# A helical minibinder on the strands of a DUF4258 protein

A lysine projects from a loop of the target, a bacterial DUF4258 domain-containing protein, offering both a charged tip and a hydrocarbon stem. Beside it, a set of strands presents basic, acidic and nonpolar side chains to an 80-residue minibinder. Every structure and outcome described here is a computed prediction, with no binding measurement behind it.

Target sequence: MEIYFSRHAKRQMKWRKIAEGEVKNTILYPEKIEDSIKGRRNAFKHIGQKWLKVTFVQENDKIIVVTAIDKNK

Starting binder sequence: EDRRINRLFNLFIKRYGKKYGKKKILKYRDEIIDEAYSELGEDEKGKGKLSDEQIINIFKNAFLMSVKVERREKLKKLNQ

The two are predicted to dock like this:
Amino acid sequence: MEIYFSRHAKRQMKWRKIAEGEVKNTILYPEKIEDSIKGRRNAFKHIGQKWLKVTFVQENDKIIVVTAIDKNK
Amino acid sequence: EDRRINRLFNLFIKRYGKKYGKKKILKYRDEIIDEAYSELGEDEKGKGKLSDEQIINIFKNAFLMSVKVERREKLKKLNQ
């Protein structure tokens, strides 16, 4: 399983100070998953002081990260 | 672009808040904004920069899709 970050996701993560490792951890070991629009899914996880919400699309063996948000901020 | 997206989201609320409910629009803010960024990213290299009205239409469609997804999830729970 390969996890890719869109250019947009990387830009937002940099601005929100969210590391790629935190996002990958959330996708691989989520505490909660829900459906979203256009076949996207939201994965949630507490990582340190962050409550991460990661939006992604799964296409076969690929996962493309759309965005990541720290809901505690 | 981030200032533009935020400005247009506020305009979307101002324009459609009474029709759709401001609180309901805000409930789906993440999904609405993410869809706009996704569409802008796809148009990034092209000459077809999205107009303000095209972005607002993206917001409207993302909102309506979010309502549909939530309604579907609620129906699944009722049919457990």

The loop lysine is target Lys38, and it pairs with Glu35 and Glu39 on the binder's helix 2. The same helix brings Asp30 and Glu31 to target Lys53, Asp34 to target Thr67, and Tyr37 to target His8. Binder helix 3 lays Met65, Val69 and Glu73 along the target segment from Asp35 to Lys38. Each design makes one swap in the working design, the best binder so far, and is compared with it.

## The acidic face of helix 2

The first swap, E39Q, puts a neutral amide in place of the binder glutamate that forms a salt bridge with target Lys38. It is predicted to boost binding and enters the working design. Gln39 has no lasting contact with the target, so the contacts do not explain the gain. Possibly an exposed ion pair is worth less than relieving the crowding of negative charge on this helix.

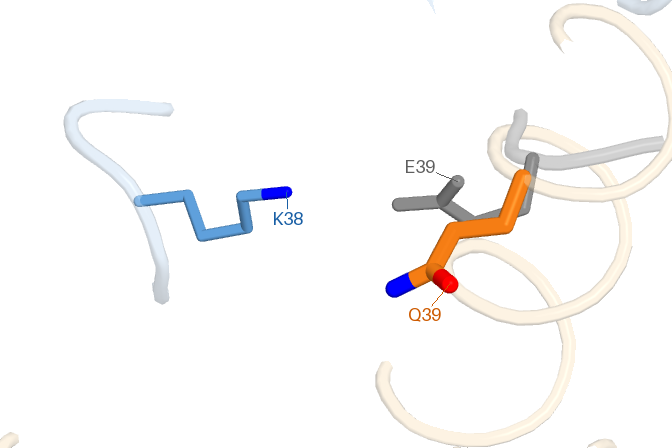
E39Q beside target Lys38, with the old side chain in gray, the new one in orange and the target's residues in blue. The close-ups each come from a single predicted structure, whose polar contacts are dashed; the text goes by what most predictions agree on, which may be fewer bonds.

D34L replaces the binder aspartate resting against target Thr67 with leucine. Predicted affinity is higher, and the swap is kept. Leu34 still meets Thr67 and also reaches target Arg40, Thr55 and Val66. Burying a carboxylate means stripping away its water, so the methyl groups of these threonines and the valine probably suit a hydrocarbon better.

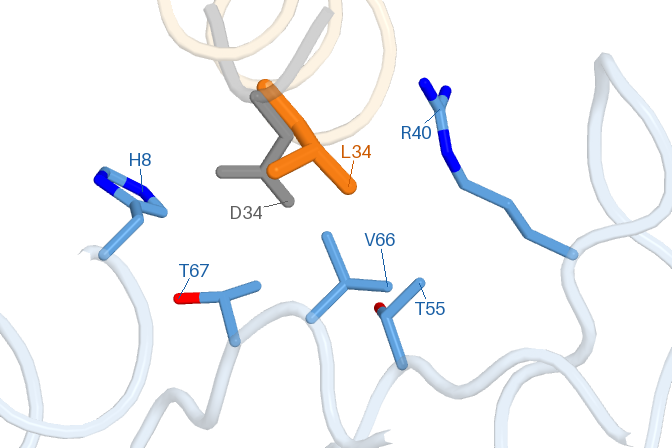
D34L among target His8, Arg40, Thr55, Val66 and Thr67.

## Helix 3 and the margins of the site

Binder Ala62, on helix 3, only grazes target Ile37, and A62F gives it an aromatic ring. The calculation strongly disfavors this design, so alanine stays. No reliable bound arrangement emerges. A plausible reading is that the ring needs more room than exists where the binder approaches the target.

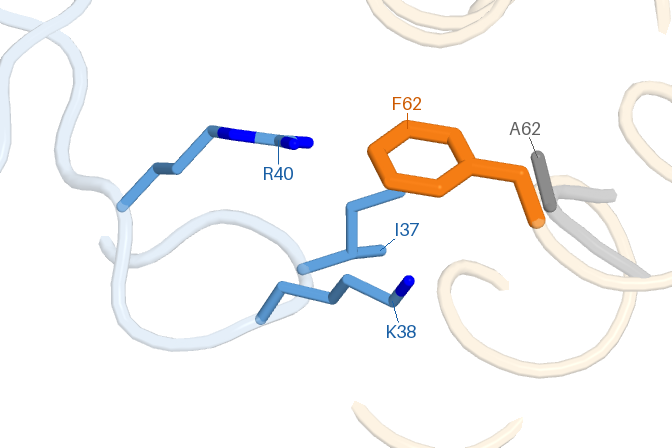
A62F overlaid on the working design's pose, near target Ile37, Lys38 and Arg40.

D2N neutralizes an aspartate in the binder's N-terminal loop that has no persistent partner on the target. The swap is predicted to be very harmful and is dropped. The binder can no longer be placed with confidence, and the contacts offer no explanation.

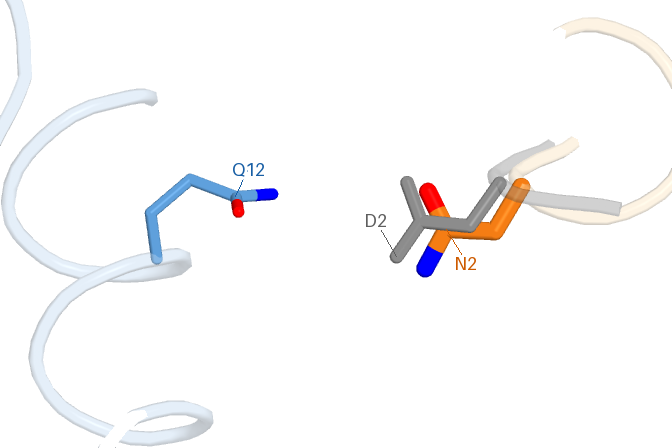
D2N superimposed on the working design's pose, with target Gln12.

With M65R, arginine replaces the binder methionine that lies against target Ile37 and Lys38. Predicted affinity is far lower, and Met65 remains. The model settles on no dependable complex. This spot may rely on the fit of a slim, nonpolar chain, which a charged guanidinium beside a target lysine would imitate poorly.

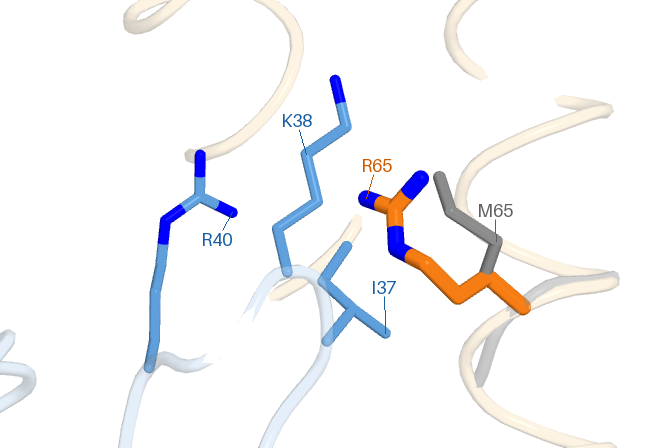
M65R laid onto the working design's pose, beside target Ile37, Lys38 and Arg40.

Back on helix 2, S38I enlarges a binder serine that lightly brushes target Arg40. The change is predicted to be harmless but brings no advantage, so it is not adopted. Ile38 only skims target Arg40 and Val66, while binder Leu34 loses its packing against Arg40. The small gain and the neighboring loss may cancel.

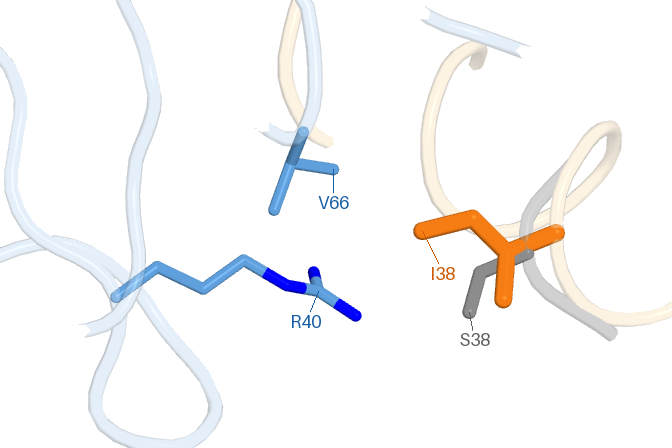
S38I with target Arg40 and Val66.

Binder Glu73 sits against target Asp35, bringing like charges close together, and E73S shortens it to a neutral serine. This is predicted to stabilize the complex, and Ser73 joins Gln39 and Leu34 in the working design. The serine makes only a glancing contact with Asp35, which suggests that the benefit comes from removing repulsion.

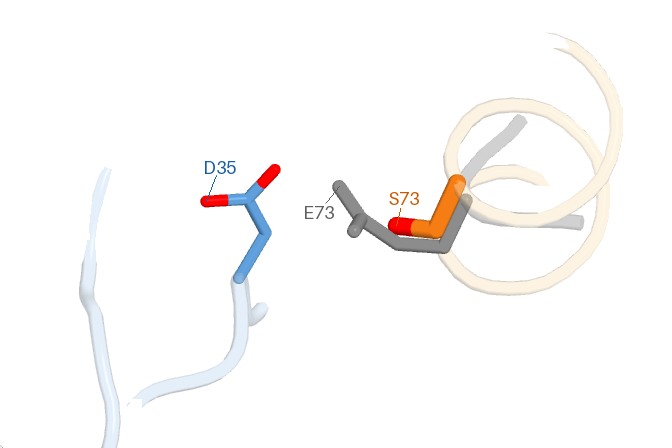
E73S opposite target Asp35.

M65Y offers target Ile37 and Lys38 an aromatic ring in place of the binder's methionine. It is predicted to diminish binding sharply and is set aside. The binding geometry becomes uncertain. Since tyrosine is uncharged, charge alone cannot account for the sensitivity of this position, and methionine's narrow, flexible shape probably matters too.

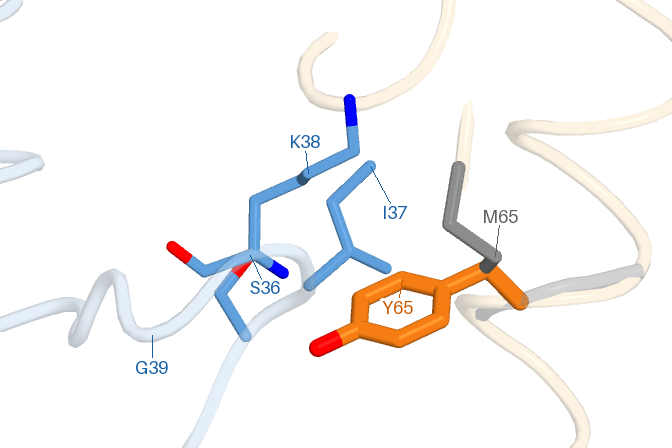
M65Y overlaid on the working design's pose, along target Ser36, Ile37, Lys38 and Gly39.

## Opposite the target's lysines and arginine

Binder Asp30 forms salt bridges with target Lys53 and Lys71 and rests on target Ile69. D30A trims it to a methyl group. The swap is predicted to destabilize the complex severely, and the aspartate is retained. No trustworthy pose remains, probably because alanine leaves those lysines without their shared countercharge.

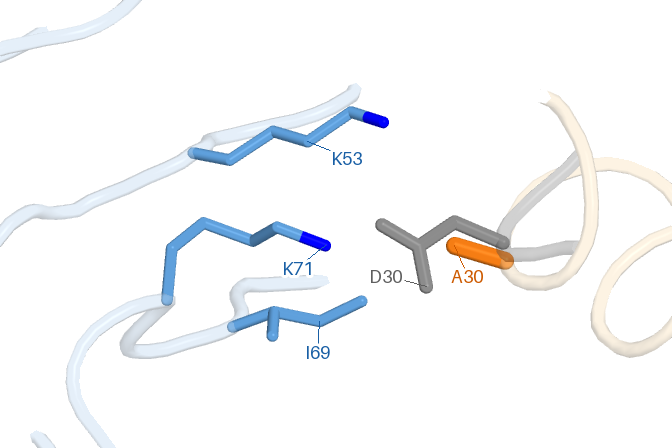
D30A placed on the working design's pose, with target Lys53, Ile69 and Lys71.

In the working design, binder Glu35 lies against target Ile37 and Lys38 and pairs its charge with Lys38 and Arg40. E35A cuts it back to alanine. Predicted affinity is much lower, so the swap is discarded. The binder's position is left unresolved. Alanine lacks both reach and charge, and this design cannot tell their contributions apart.

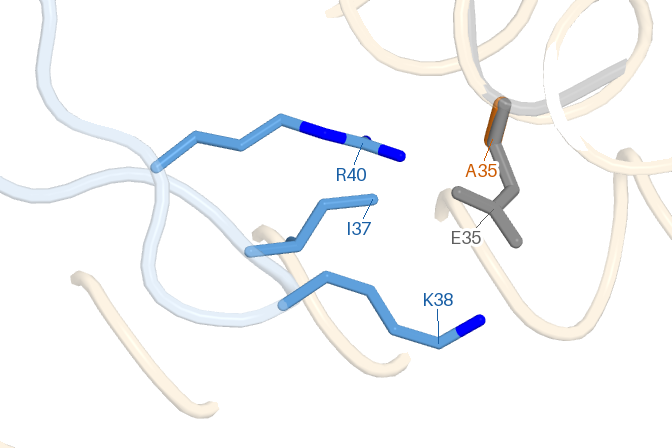
E35A superimposed on the working design's pose, near target Ile37, Lys38 and Arg40.

E35Q keeps the length of the same binder residue but presents a neutral amide to target Lys38 and Arg40. This too is heavily disfavored by the calculation, and Glu35 stays. Although glutamine can still form hydrogen bonds, no convincing complex appears, which points to a need for the charge itself. The identical swap is predicted to be helpful at binder position 39, so acids that share a lysine need not be equally valuable.

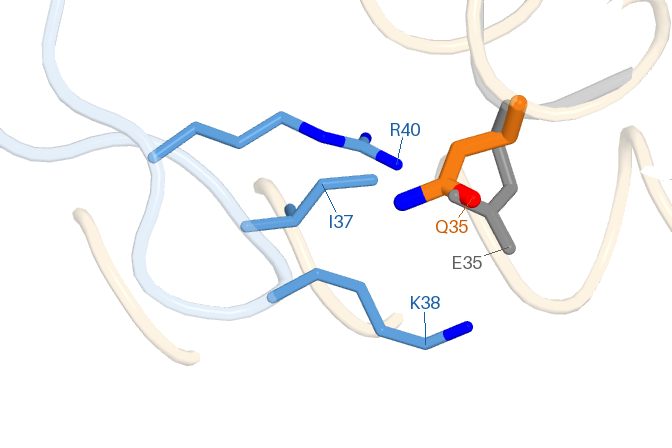
E35Q laid onto the working design's pose, facing target Ile37, Lys38 and Arg40.

Binder Glu31 has mixed surroundings: a salt bridge to target Lys53, a hydrogen bond to target Asn42, and the like charge of target Glu34 nearby. E31L makes it nonpolar. The swap is predicted to be highly harmful and is not kept. The model finds no firm placement for the binder. Leucine can satisfy neither polar partner, and that loss probably outweighs any relief from repulsion.

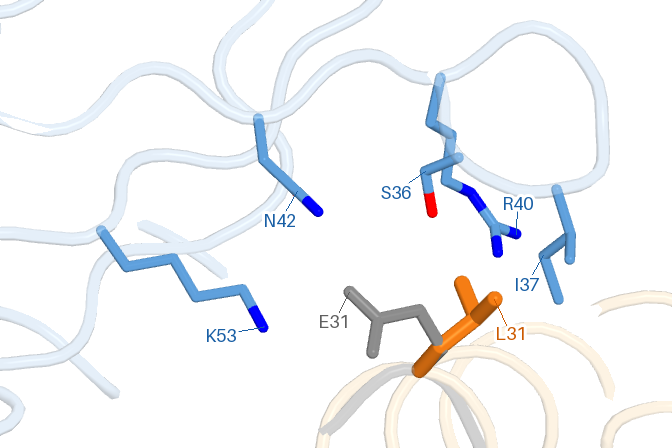
E31L overlaid on the working design's pose, among target Ser36, Ile37, Arg40, Asn42 and Lys53.

E35K reverses the charge of the binder glutamate paired with target Lys38 and Arg40. The calculation disfavors it by a wide margin, leaving the working design unchanged. There is no reliable pose to inspect, but lysine would forfeit the ionic attraction and could add repulsion from these basic neighbors.

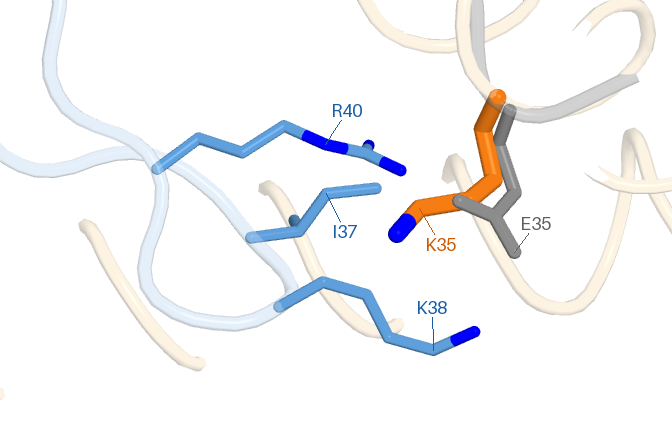
E35K placed on the working design's pose, beside target Ile37, Lys38 and Arg40.

## The strand surface and its borders

L34F enlarges the binder leucine nestled among target Arg40, Thr55, Val66 and Thr67. It is predicted to diminish binding greatly, so Leu34 remains. In the modelled complex, Phe34 keeps Arg40, Val66 and Thr67, but loses Thr55 and touches target His8 instead. The flat ring apparently cannot settle where the branched chain does, implying that shape matters here as well as nonpolar character.

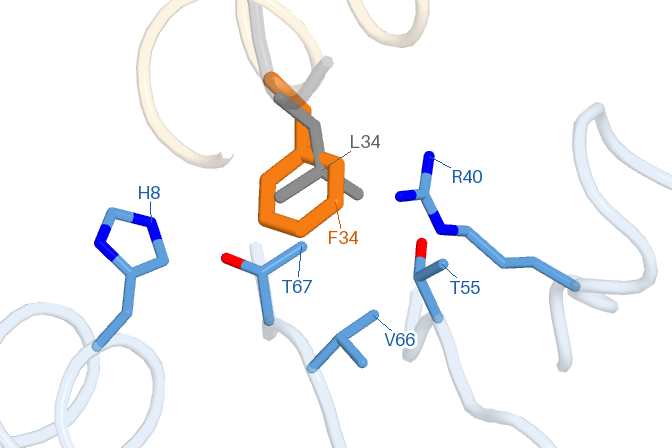
L34F among target His8, Arg40, Thr55, Val66 and Thr67.

Glu42 lies in a binder loop with no regular target contact, and E42Y turns it into tyrosine. Predicted affinity is essentially unchanged, and the working design keeps its glutamate. Tyr42 does lean against target His8, but a peripheral contact may repay little more than the cost of holding a loop side chain still.

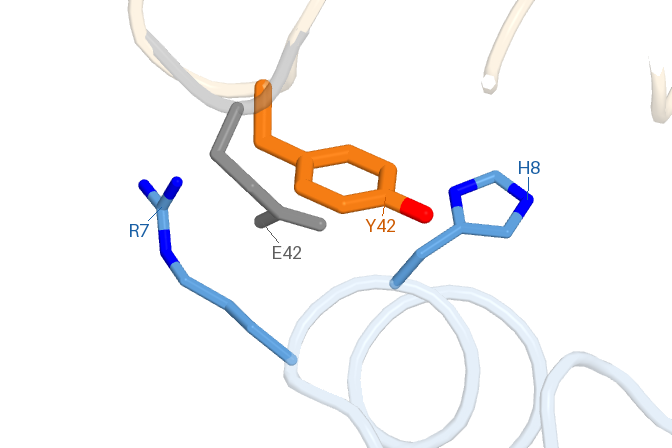
E42Y near target Arg7 and His8.

E35V puts a short, branched hydrocarbon where the binder's glutamate meets target Ile37, Lys38 and Arg40. The design is predicted to destabilize the complex markedly and goes no further. Its mode of binding is undefined. Whatever valine might offer Ile37, it lacks the carboxylate, as do alanine, glutamine and lysine, and that is the simplest explanation for all of them.

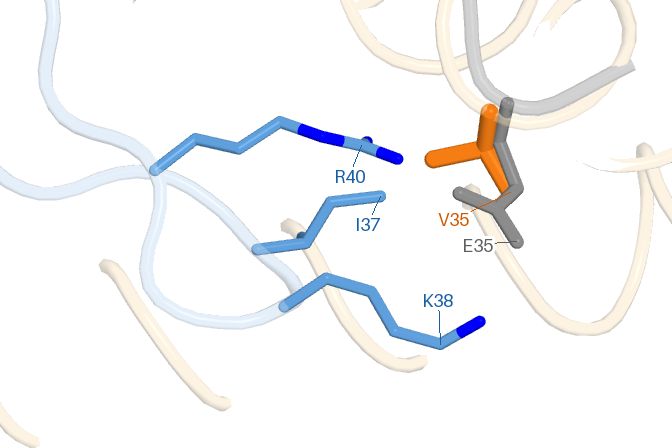
E35V superimposed on the working design's pose, with target Ile37, Lys38 and Arg40.

On helix 3, binder Val69 covers target Asp35, Ser36 and Ile37. V69Q makes it longer and polar. The calculation rates the swap as about neutral, and valine is retained. Gln69 still meets target Asp35 and Ser36, but both it and binder Glu35 lose contact with target Ile37. This position may be open enough to water to accept an amide.

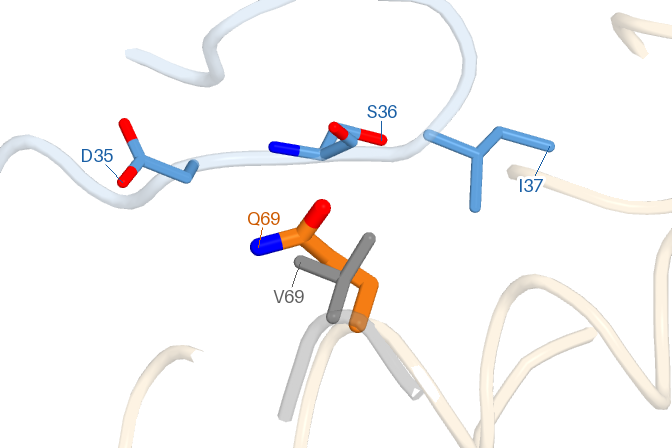
V69Q along target Asp35, Ser36 and Ile37.

D30G removes the binder side chain that bridges target Lys53 and Lys71 and touches Ile69. Predicted affinity is far lower, and Asp30 stays. As with alanine, the binder has no well-defined place on the target. The missing carboxylate is the likely common cause, and glycine may also loosen helix 2.

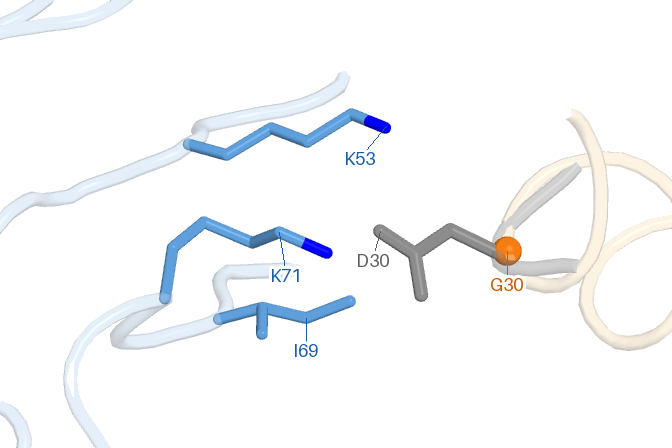
D30G laid onto the working design's pose, near target Lys53, Ile69 and Lys71.

M65K exchanges the binder methionine on target Ile37 and Lys38 for another unbranched chain, this one ending in a positive charge. The swap is predicted to be very harmful and is left out. No secure binding arrangement results. Taken with arginine and tyrosine, lysine suggests that this position needs a side chain that is both slender and nonpolar.

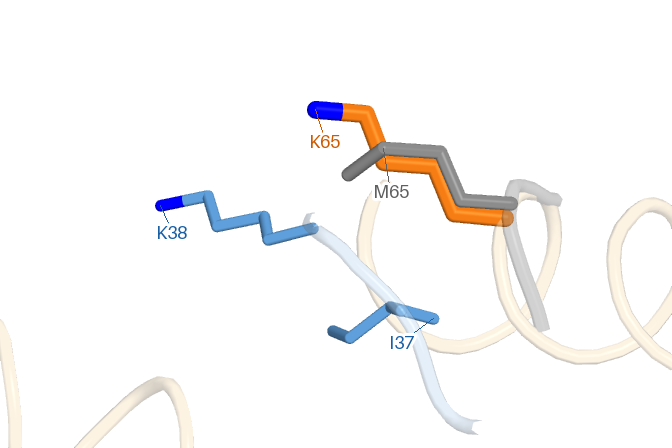
M65K with target Ile37 and Lys38.

## The whole interface

The best design of the series carries E39Q, D34L and E73S. Its predicted affinity is far higher than that of the starting binder, and its interface is modelled with confidence.

Final binder sequence: EDRRINRLFNLFIKRYGKKYGKKKILKYRDEIILEAYSQLGEDEKGKGKLSDEQIINIFKNAFLMSVKVERRSKLKKLNQ

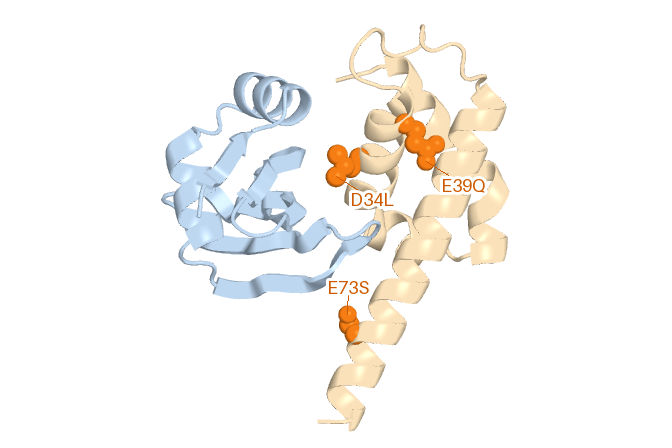
The whole final complex, with the target in pale blue, the binder in pale orange and the side chains that differ from the start as orange spheres.

The predictions favor a binder that meets this target's basic residues with precisely placed acids: Asp30 for target Lys53 and Lys71, Glu31 for target Lys53 and Asn42, and Glu35 for target Lys38 and Arg40. Among these acids, they favor a medium-sized aliphatic residue, Leu34, against target Thr55, Val66 and Thr67. On helix 3 they favor the slim, nonpolar Met65 against target Ile37 and Lys38, with a small residue at position 62. Binder Tyr37 and Val69 complete the interface, although Tyr37 is untested and position 69 also accepts glutamine.

At the margins, the calculation prefers neutral polar residues at binder positions 39 and 73, the latter facing target Asp35, and finds no benefit in the larger side chains tried at 38 and 42. The predictions argue against removing the acids at binder positions 30, 31 and 35, placing aromatic rings at 34, 62 or 65, and putting a positive charge at 65. They also favor keeping binder Asp2, for reasons the interface does not reveal.